A binder for this site on a coenzyme Q-binding protein COQ10 START domain-containing protein faces two kinds of chemistry at once: nonpolar side chains that favor burial, and arginines that need water or polar partners. The starting minibinder lays two helices across both.

Target sequence: MDWCRYRFRSVWDLTAPPDAVYAVLERVEEYPGWWRQVREVTSVDERTATTRLRSLVPYDLCVTARESRRDPAGLVLEAALSGDLEGWARWTLFGHRGGTRAVYEQAVEVRKPLMRRLAVPGRPVFRANHALMMSSGRRGLRRRLDEGSRTGRAVEERRFG

Starting binder: NRRIRELFRIVFELFPEFAREEVEDLVESNDSEEDREEVMEEVQDTAAEIIAAAAAAASADGDSDDEDEVEEFRRQFDRFIEELEELLREKNQ

Predicted starting complex, target first:
């Protein structure tokens, strides 16, 4: 086994409908507004952005995300990752009990030179970092979707009123 | 190993800042009691995982001074967790 390779899967159950969740997740440049560990996102072009991720390793992780799949009908968003992490990340959304089940999958190799030299003892640290990031992201997304629901409700009431 | 000890020392310095920011963000948002419980559980679980990893590394070296240092970090994390719990109580009053 390559000690610098990781595969993660998380399932988030959200009360917002799938189209609303998809709309938030496809706007990667807005992630810093709700996902605290995503510190900066800078667009390079229409399908590519650089990101700076806060991390429990001693340095931020700088990762370039290039869109490899945008499928609004199938509710899939996928990006190829390069830089300090190399691999891919994917959102897959399903309707679930009137809301959305969001499945996040990620397969990456850690490319940061110091972490590669400390790969075996660093695995629990990187797993812990991922767990914190996902917990924070789930709460941040939930709050962002709740704010959007209240705003959307107000717009609908004005339109119908 | 000295590089491994340095890694964990840096992690022990960074983790409290992450955890404090999570709790402060939670206090400033319209949060539920369920959200507070979830955050504190995740912080405690993550701290336990980090401490366990440091203990395993120290045991592999067979150095009793390293094991004593890990136990001191554990005590410092316990006090830090109490500080976070108090922060949540104060801000919600």
């Amino acid at each position: 086994m390559d000690w610098c390779r990781y595969r993660f899967r998380s399932v988030w159950d959200l009360t917002a409908p799938p189209d609303a969740v998809y709309a938030v997740l496809e706007r990667v440049e807005e992630y810093p507004g709700w996902w605290r560990q995503v510190r900066e996102v800078t667009s390079v072009d229409e399908r590519t952005a650089t990101t700076r991720l806060r991390s429990l390793v001693p340095y931020d992780l700088c990762v370039t995300a290039r869109e490899s799949r945008r499928d609004p009908a199938g509710l899939v968003l996928e990006a190829a990752l390069s830089g300090d992490l190399e691999g891919w990340a994917r959102w897959t959304l399903f309707g679930h009990r009137g809301g959305t089940r969001a499945v996040y999958e990620q397969a990456v190799e850690v490319r940061k030179p110091l972490m590669r030299r400390l790969a075996v003892p660093g695995r629990p640290v990187f797993r812990a970092n991922h767990a914190l990031m996902m917990s924070s992201g789930r709460r941040g997304l939930r709050r962002r979707l709740d704010e959007g629901s209240r705003t959307g409700r107000a717009v609908e009431e004005r339109r119908f009123g | 190993n000295r590089r491994i000890r340095e890694l964990f020392r840096i992690v022990f310095e960074l983790f409290p800042e992450f955890a404090r920011e999570e709790v402060e963000d939670l206090v400033e948002s319209n949060d539920s009691e369920e959200d507070r419980e979830e955050v504190m559980e995740e912080v405690q679980d993550t701290a336990a995982e980090i401490i366990a990893a440091a203990a395993a590394a120290a045991s592999a070296d067979g150095d009793s001074d390293d094991e004593d240092e890990v136990e001191e970090f554990r005590r410092q994390f316990d006090r830090f967790i109490e500080e976070l719990e108090e922060l949540l109580r104060e801000k919600n009053q």

All structures and outcomes here are computed predictions, not measurements. Mutations are always in the binder, and each variant is compared with the working design, the best so far.

## Variant 1: S29→D

Q: Loop residue S29 grazes target R143. Is S29→D predicted to be better, worse or a tie?

A: Worse. The model cannot place this variant reliably, so it is dropped. Aspartate near arginine looks attractive, and the contacts do not explain the loss.

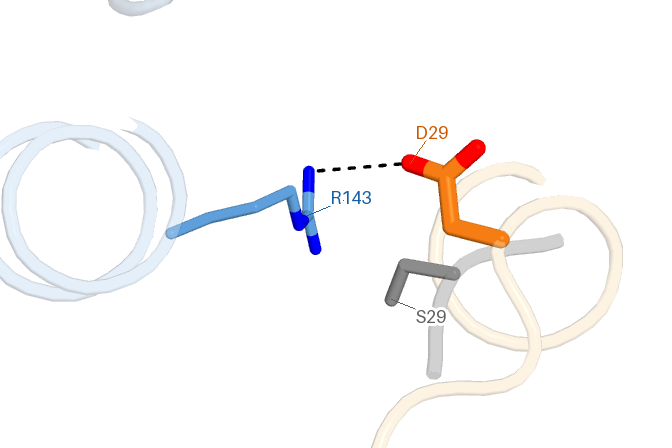
S29→D near target R143, with the old side chain gray, the new one orange and target residues blue. Only one of the repeated predictions is pictured each time, with dashes for its possible hydrogen bonds; only those that persist from model to model count as bonds in the text.

## Variant 2: T46→A

Q: T46, in helix 2, rests against target A128 and L132. Should T46→A weaken predicted binding?

A: No, it should bind better, and this becomes the working design. Alanine touches only A128. It may help by removing a hydroxyl from a nonpolar spot, and it also suits helices better than threonine.

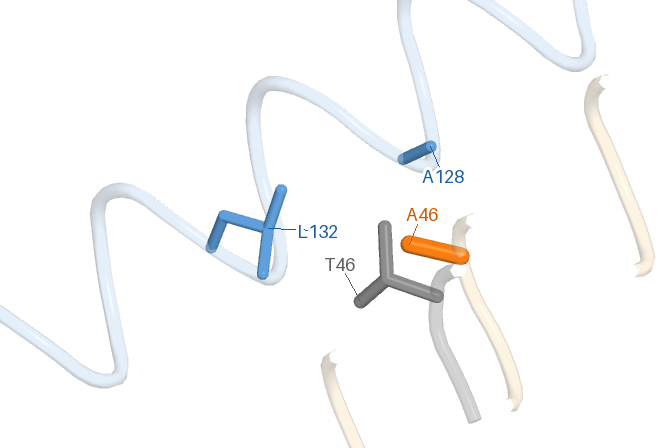
T46→A with target A128 and L132.

## Variant 3: V11→T

Q: V11, in helix 1, sits against target V125. What happens to predicted binding with V11→T?

A: It decreases, so valine stays. Threonine still meets V125, while binder I10 loses contact with target Y59. With size nearly unchanged, burying a hydroxyl is the likely cost.

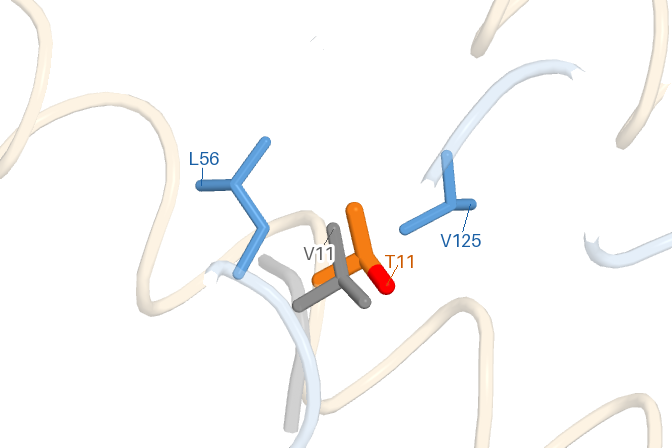
V11→T with target L56 and V125.

## Variant 4: F18→R

Q: F18, in helix 1, lies across target Q37, R54, S55 and L56. How does F18→R rate: better, worse or a tie?

A: Far worse in the prediction, with no dependable binding pose. F18 stays. The mutation probably sacrifices the ring's broad contact while bringing positive charge toward R54.

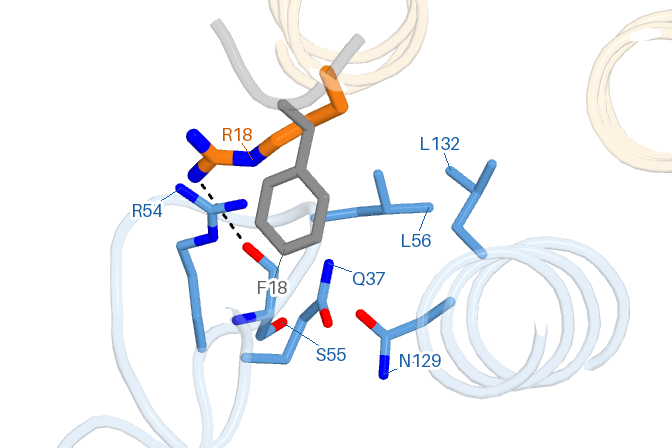
F18→R with target Q37, R54, S55, L56, N129 and L132.

## Variant 5: R3→E

Q: R3, early in helix 1, touches target L114 and R117. Is R3→E expected to bind less well?

A: No, it is predicted to bind better and is carried forward. Glutamate contacts target L114 and L118 and forms a salt bridge with R117. Turning repulsion into attraction probably explains the gain.

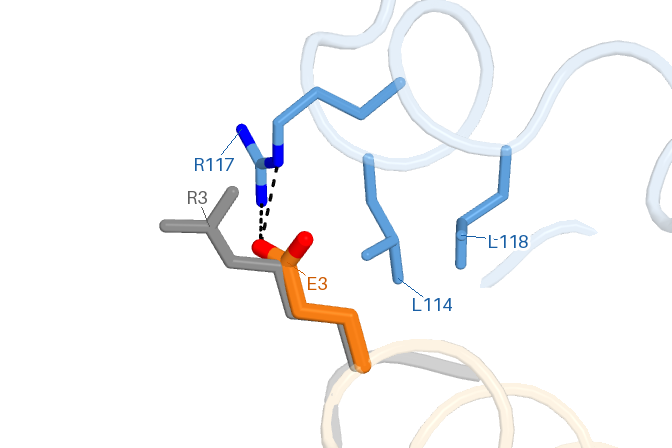
R3→E with target L114, R117 and L118.

## Variant 6: S29→L

Q: In the working design, S29 leans on target R143. What does S29→L do to predicted binding?

A: It stays about the same, and serine remains. Leucine also leans on R143, so its extra nonpolar bulk seems to add little.

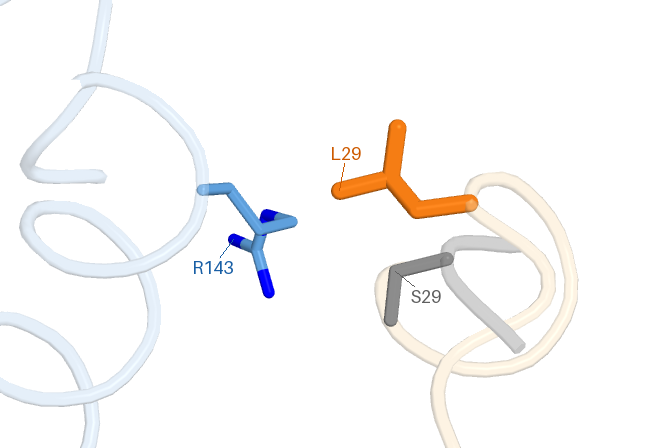
S29→L with target R143.

## Variant 7: I4→L/V39→F

Q: I4, in helix 1, meets target L118, and V39, in helix 2, meets target R139. Is I4→L/V39→F better, worse or a tie?

A: A predicted tie, so neither is kept. L4 adds target P121, and F39 shifts to target L132 and S135. Binder D25, L26 and D31 gain contacts with R139, but binder L14 and A53 lose target L56 and P124, respectively. Gains and losses may cancel.

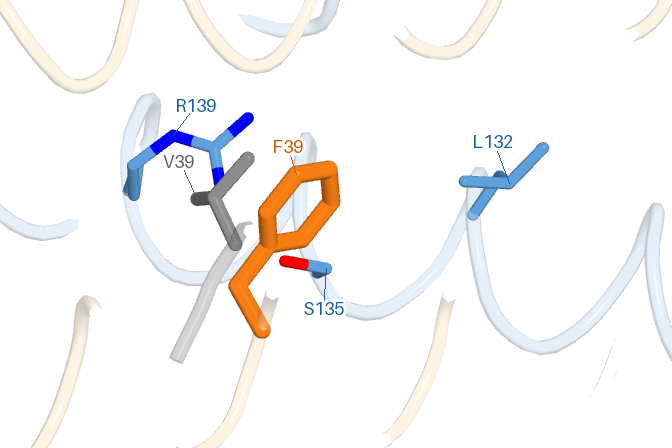
V39→F with target L132, S135 and R139.

## Variant 8: F15→V/E22→N/E49→Q

Q: In helix 1, F15 contacts target L56 and L132, while E22 hydrogen-bonds to target Q37 and S136 and pairs with R139. E49, in helix 2, brushes target P124 and R127. Should F15→V/E22→N/E49→Q lower predicted binding?

A: Yes, greatly. No trustworthy pose emerges, and all three are dropped. Losing an aromatic contact and a salt bridge could be responsible, but no single mutation can be blamed.

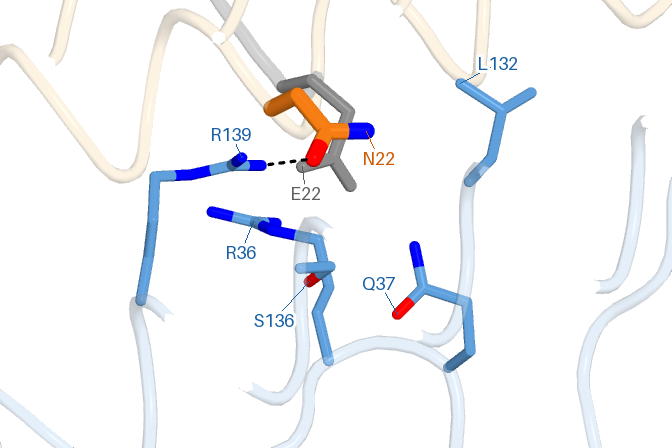
E22→N with target R36, Q37, L132, S136 and R139.

## Variant 9: E41→R

Q: E41, in helix 2, has no lasting contact with the target. How does predicted binding respond to E41→R?

A: It increases, and the mutation joins the working design. Arginine has no lasting target contact either, so the interface offers no explanation. An effect within this acidic helix is possible.

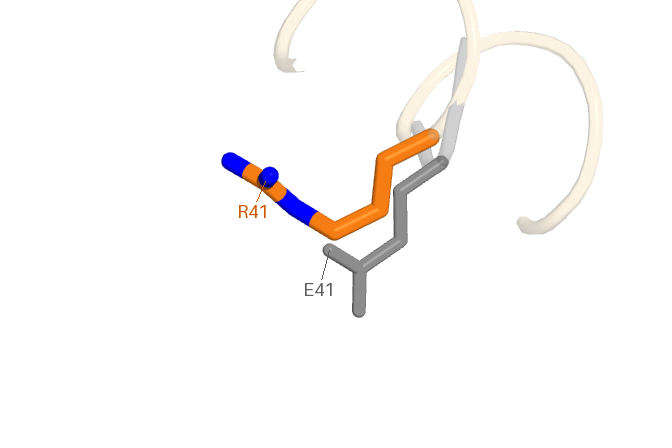
E41→R, with no target residue close enough to be drawn.

## Variant 10: S32→P

Q: Loop residue S32 makes no consistent target contact. Does S32→P come out better, worse or tied?

A: Tied in the prediction, so serine stays. Proline just reaches target R142, and the loop appears to tolerate its rigidity without benefiting.

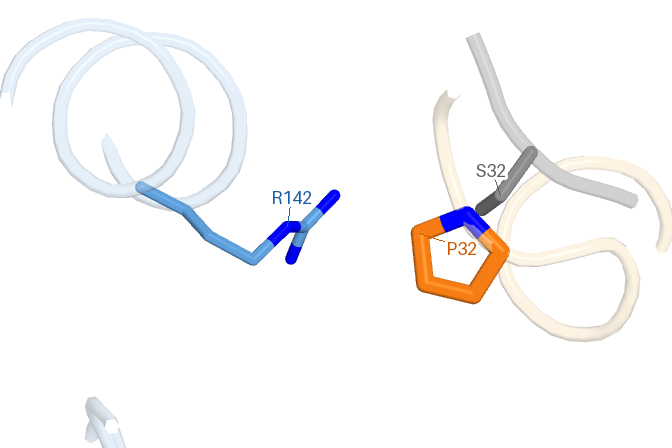
S32→P with target R142.

## Variant 11: F18→K

Q: F18 covers target R54, S55 and L56. Is F18→K expected to bind less well than the working design?

A: Yes, far less well, and it is discarded. As with arginine, the pose becomes uncertain. A flexible, positive chain seems a poor substitute for a ring beside R54.

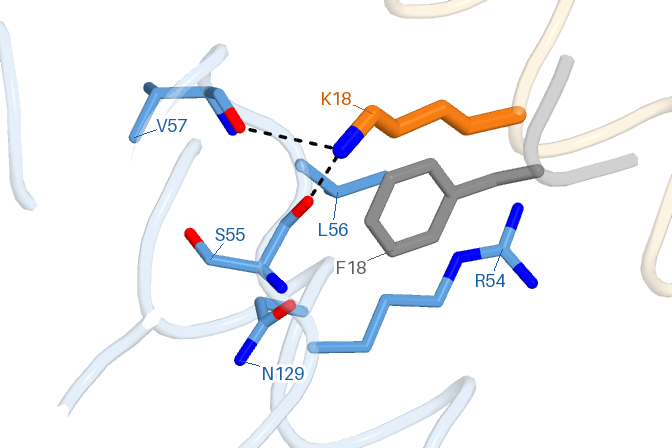
F18→K with target R54, S55, L56, V57 and N129.

## Variant 12: V11→T/L14→N/E17→R

Q: Along helix 1, V11 contacts target V125, L14 skims target S55 and L56, and E17 forms a salt bridge with target R54. What happens to predicted binding with V11→T/L14→N/E17→R?

A: It decreases, and none is kept. T11 still touches V125, N14 hydrogen-bonds to the L56 backbone, and R17 lies against the like-charged R54. Binder E21 also swaps target R39 for R36. V11→T hurt on its own earlier and may account for the decline.

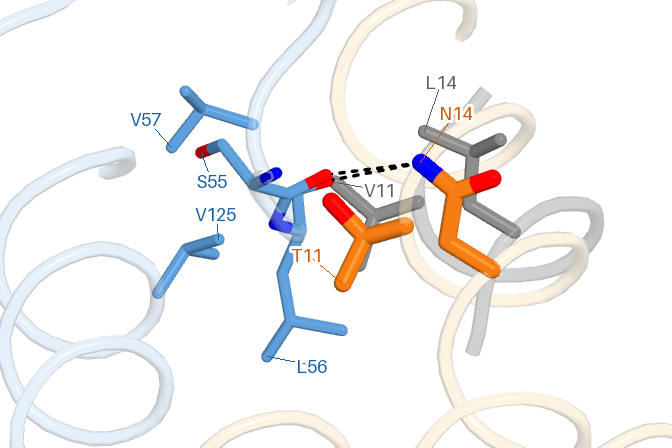
L14→N and V11→T with target S55, L56, V57 and V125.

## Variant 13: E17→R

Q: E17 pairs with target R54. Is E17→R alone better, worse or a tie?

A: A predicted tie, leaving the working design unchanged. R17 hardly reaches R54, and binder E21 loses its salt bridge to target R39. Both ion pairs appear dispensable.

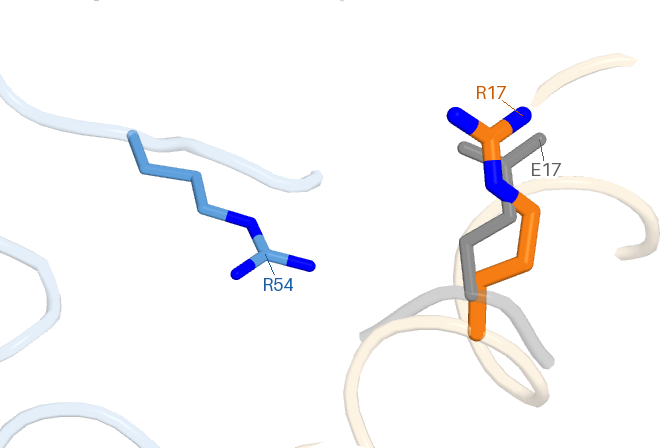
E17→R with target R54.

## Variant 14: L7→F/S29→H/E38→Q

Q: L7, in helix 1, contacts target P58 and L118. S29 touches target R143, and E38, in helix 2, pairs with target R138. Should L7→F/S29→H/E38→Q reduce predicted binding?

A: No, it should bind better, and all three are carried forward. F7 keeps both contacts and adds target M115, G122 and V125. H29 stays against R143, Q38 hydrogen-bonds to R138, and binder D25 gains a salt bridge to target R139. Fuller nonpolar packing is a plausible cause, but the three effects cannot be separated.

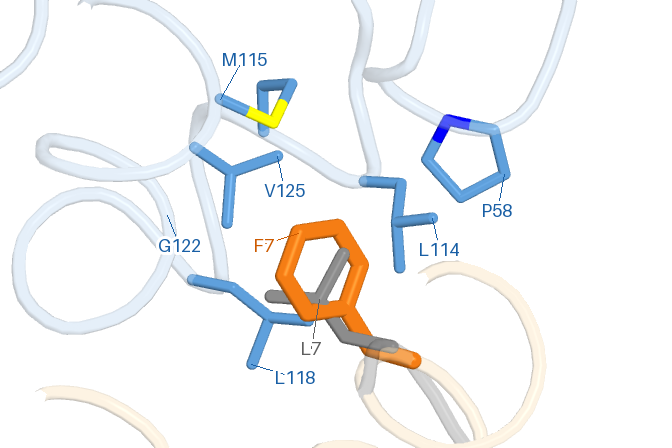
L7→F with target P58, L114, M115, L118, G122 and V125.

## Variant 15: D35→E

Q: D35, in helix 2, touches target R139 and pairs with R142. What does D35→E do to predicted binding?

A: It holds about level, so aspartate remains. The longer glutamate keeps both contacts and adds a salt bridge to target R138. Water may compete with this ion pair, limiting its value.

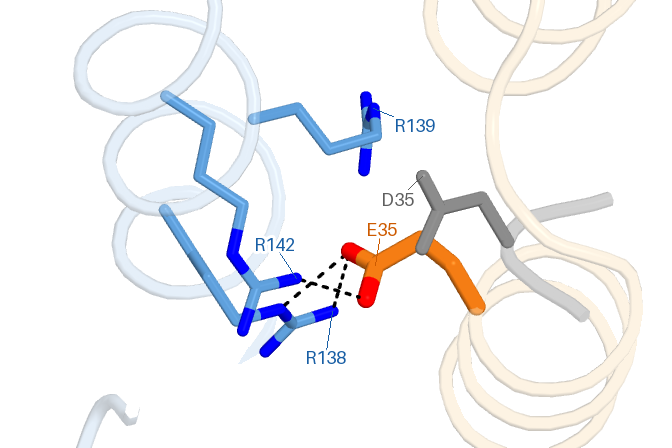
D35→E with target R138, R139 and R142.

## Variant 16: E17→R/D35→E

Q: E17 pairs with target R54, while D35 pairs with target R142 and touches R139. Is E17→R/D35→E better, worse or a tie?

A: Better in the prediction, and both are kept. R17 has no stable target contact, and E35 bridges R138 and R142. Binder F15 gains contact with target L132, and binder Q38 settles against R138. Each mutation tied alone, E17→R in an earlier working design, so neither earns sole credit and the cause remains unclear.

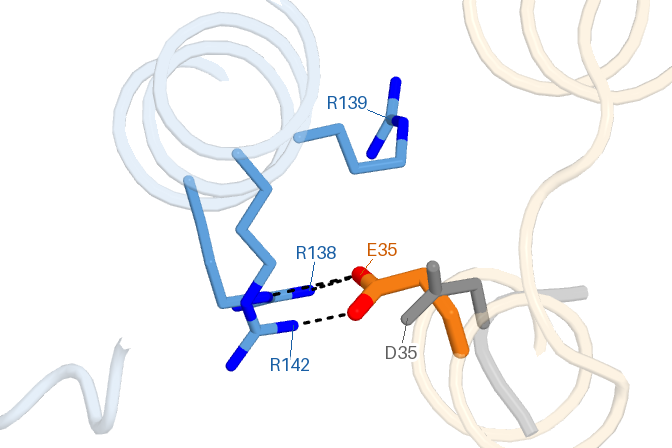
D35→E with target R138, R139 and R142.

## What this target wants

The best design overall carries R3→E/L7→F/E17→R/S29→H/D35→E/E38→Q/E41→R/T46→A. It is predicted to bind far better than the start, with a confidently modelled interface.

Final binder: NREIREFFRIVFELFPRFAREEVEDLVEHNDSEEEREQVMREVQDAAAEIIAAAAAAASADGDSDDEDEVEEFRRQFDRFIEELEELLREKNQ

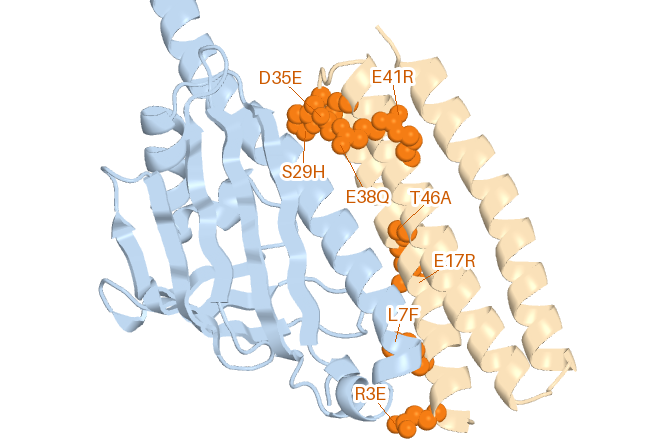
The final complex, with the target pale blue, the binder pale orange and side chains that differ from the start as orange spheres.

The predictions favor a nonpolar face on binder helix 1: F7 among target P58, M115, L118 and V125, V11 against V125, F15 on L56 and L132, and F18 across R54 to L56. On helix 2, they favor small, nonpolar A46 against target A128.

Around this core, they favor acids facing the target's arginines. The clearest case is binder E3 with target R117. Binder E22, D25, E35 and E42 also pair with arginines, though their individual contributions are not established.

The predictions argue against positive charge at binder positions 3 and 18, threonine at 11 or 46, and aspartate at 29. An extra salt bridge does not by itself guarantee better predicted binding.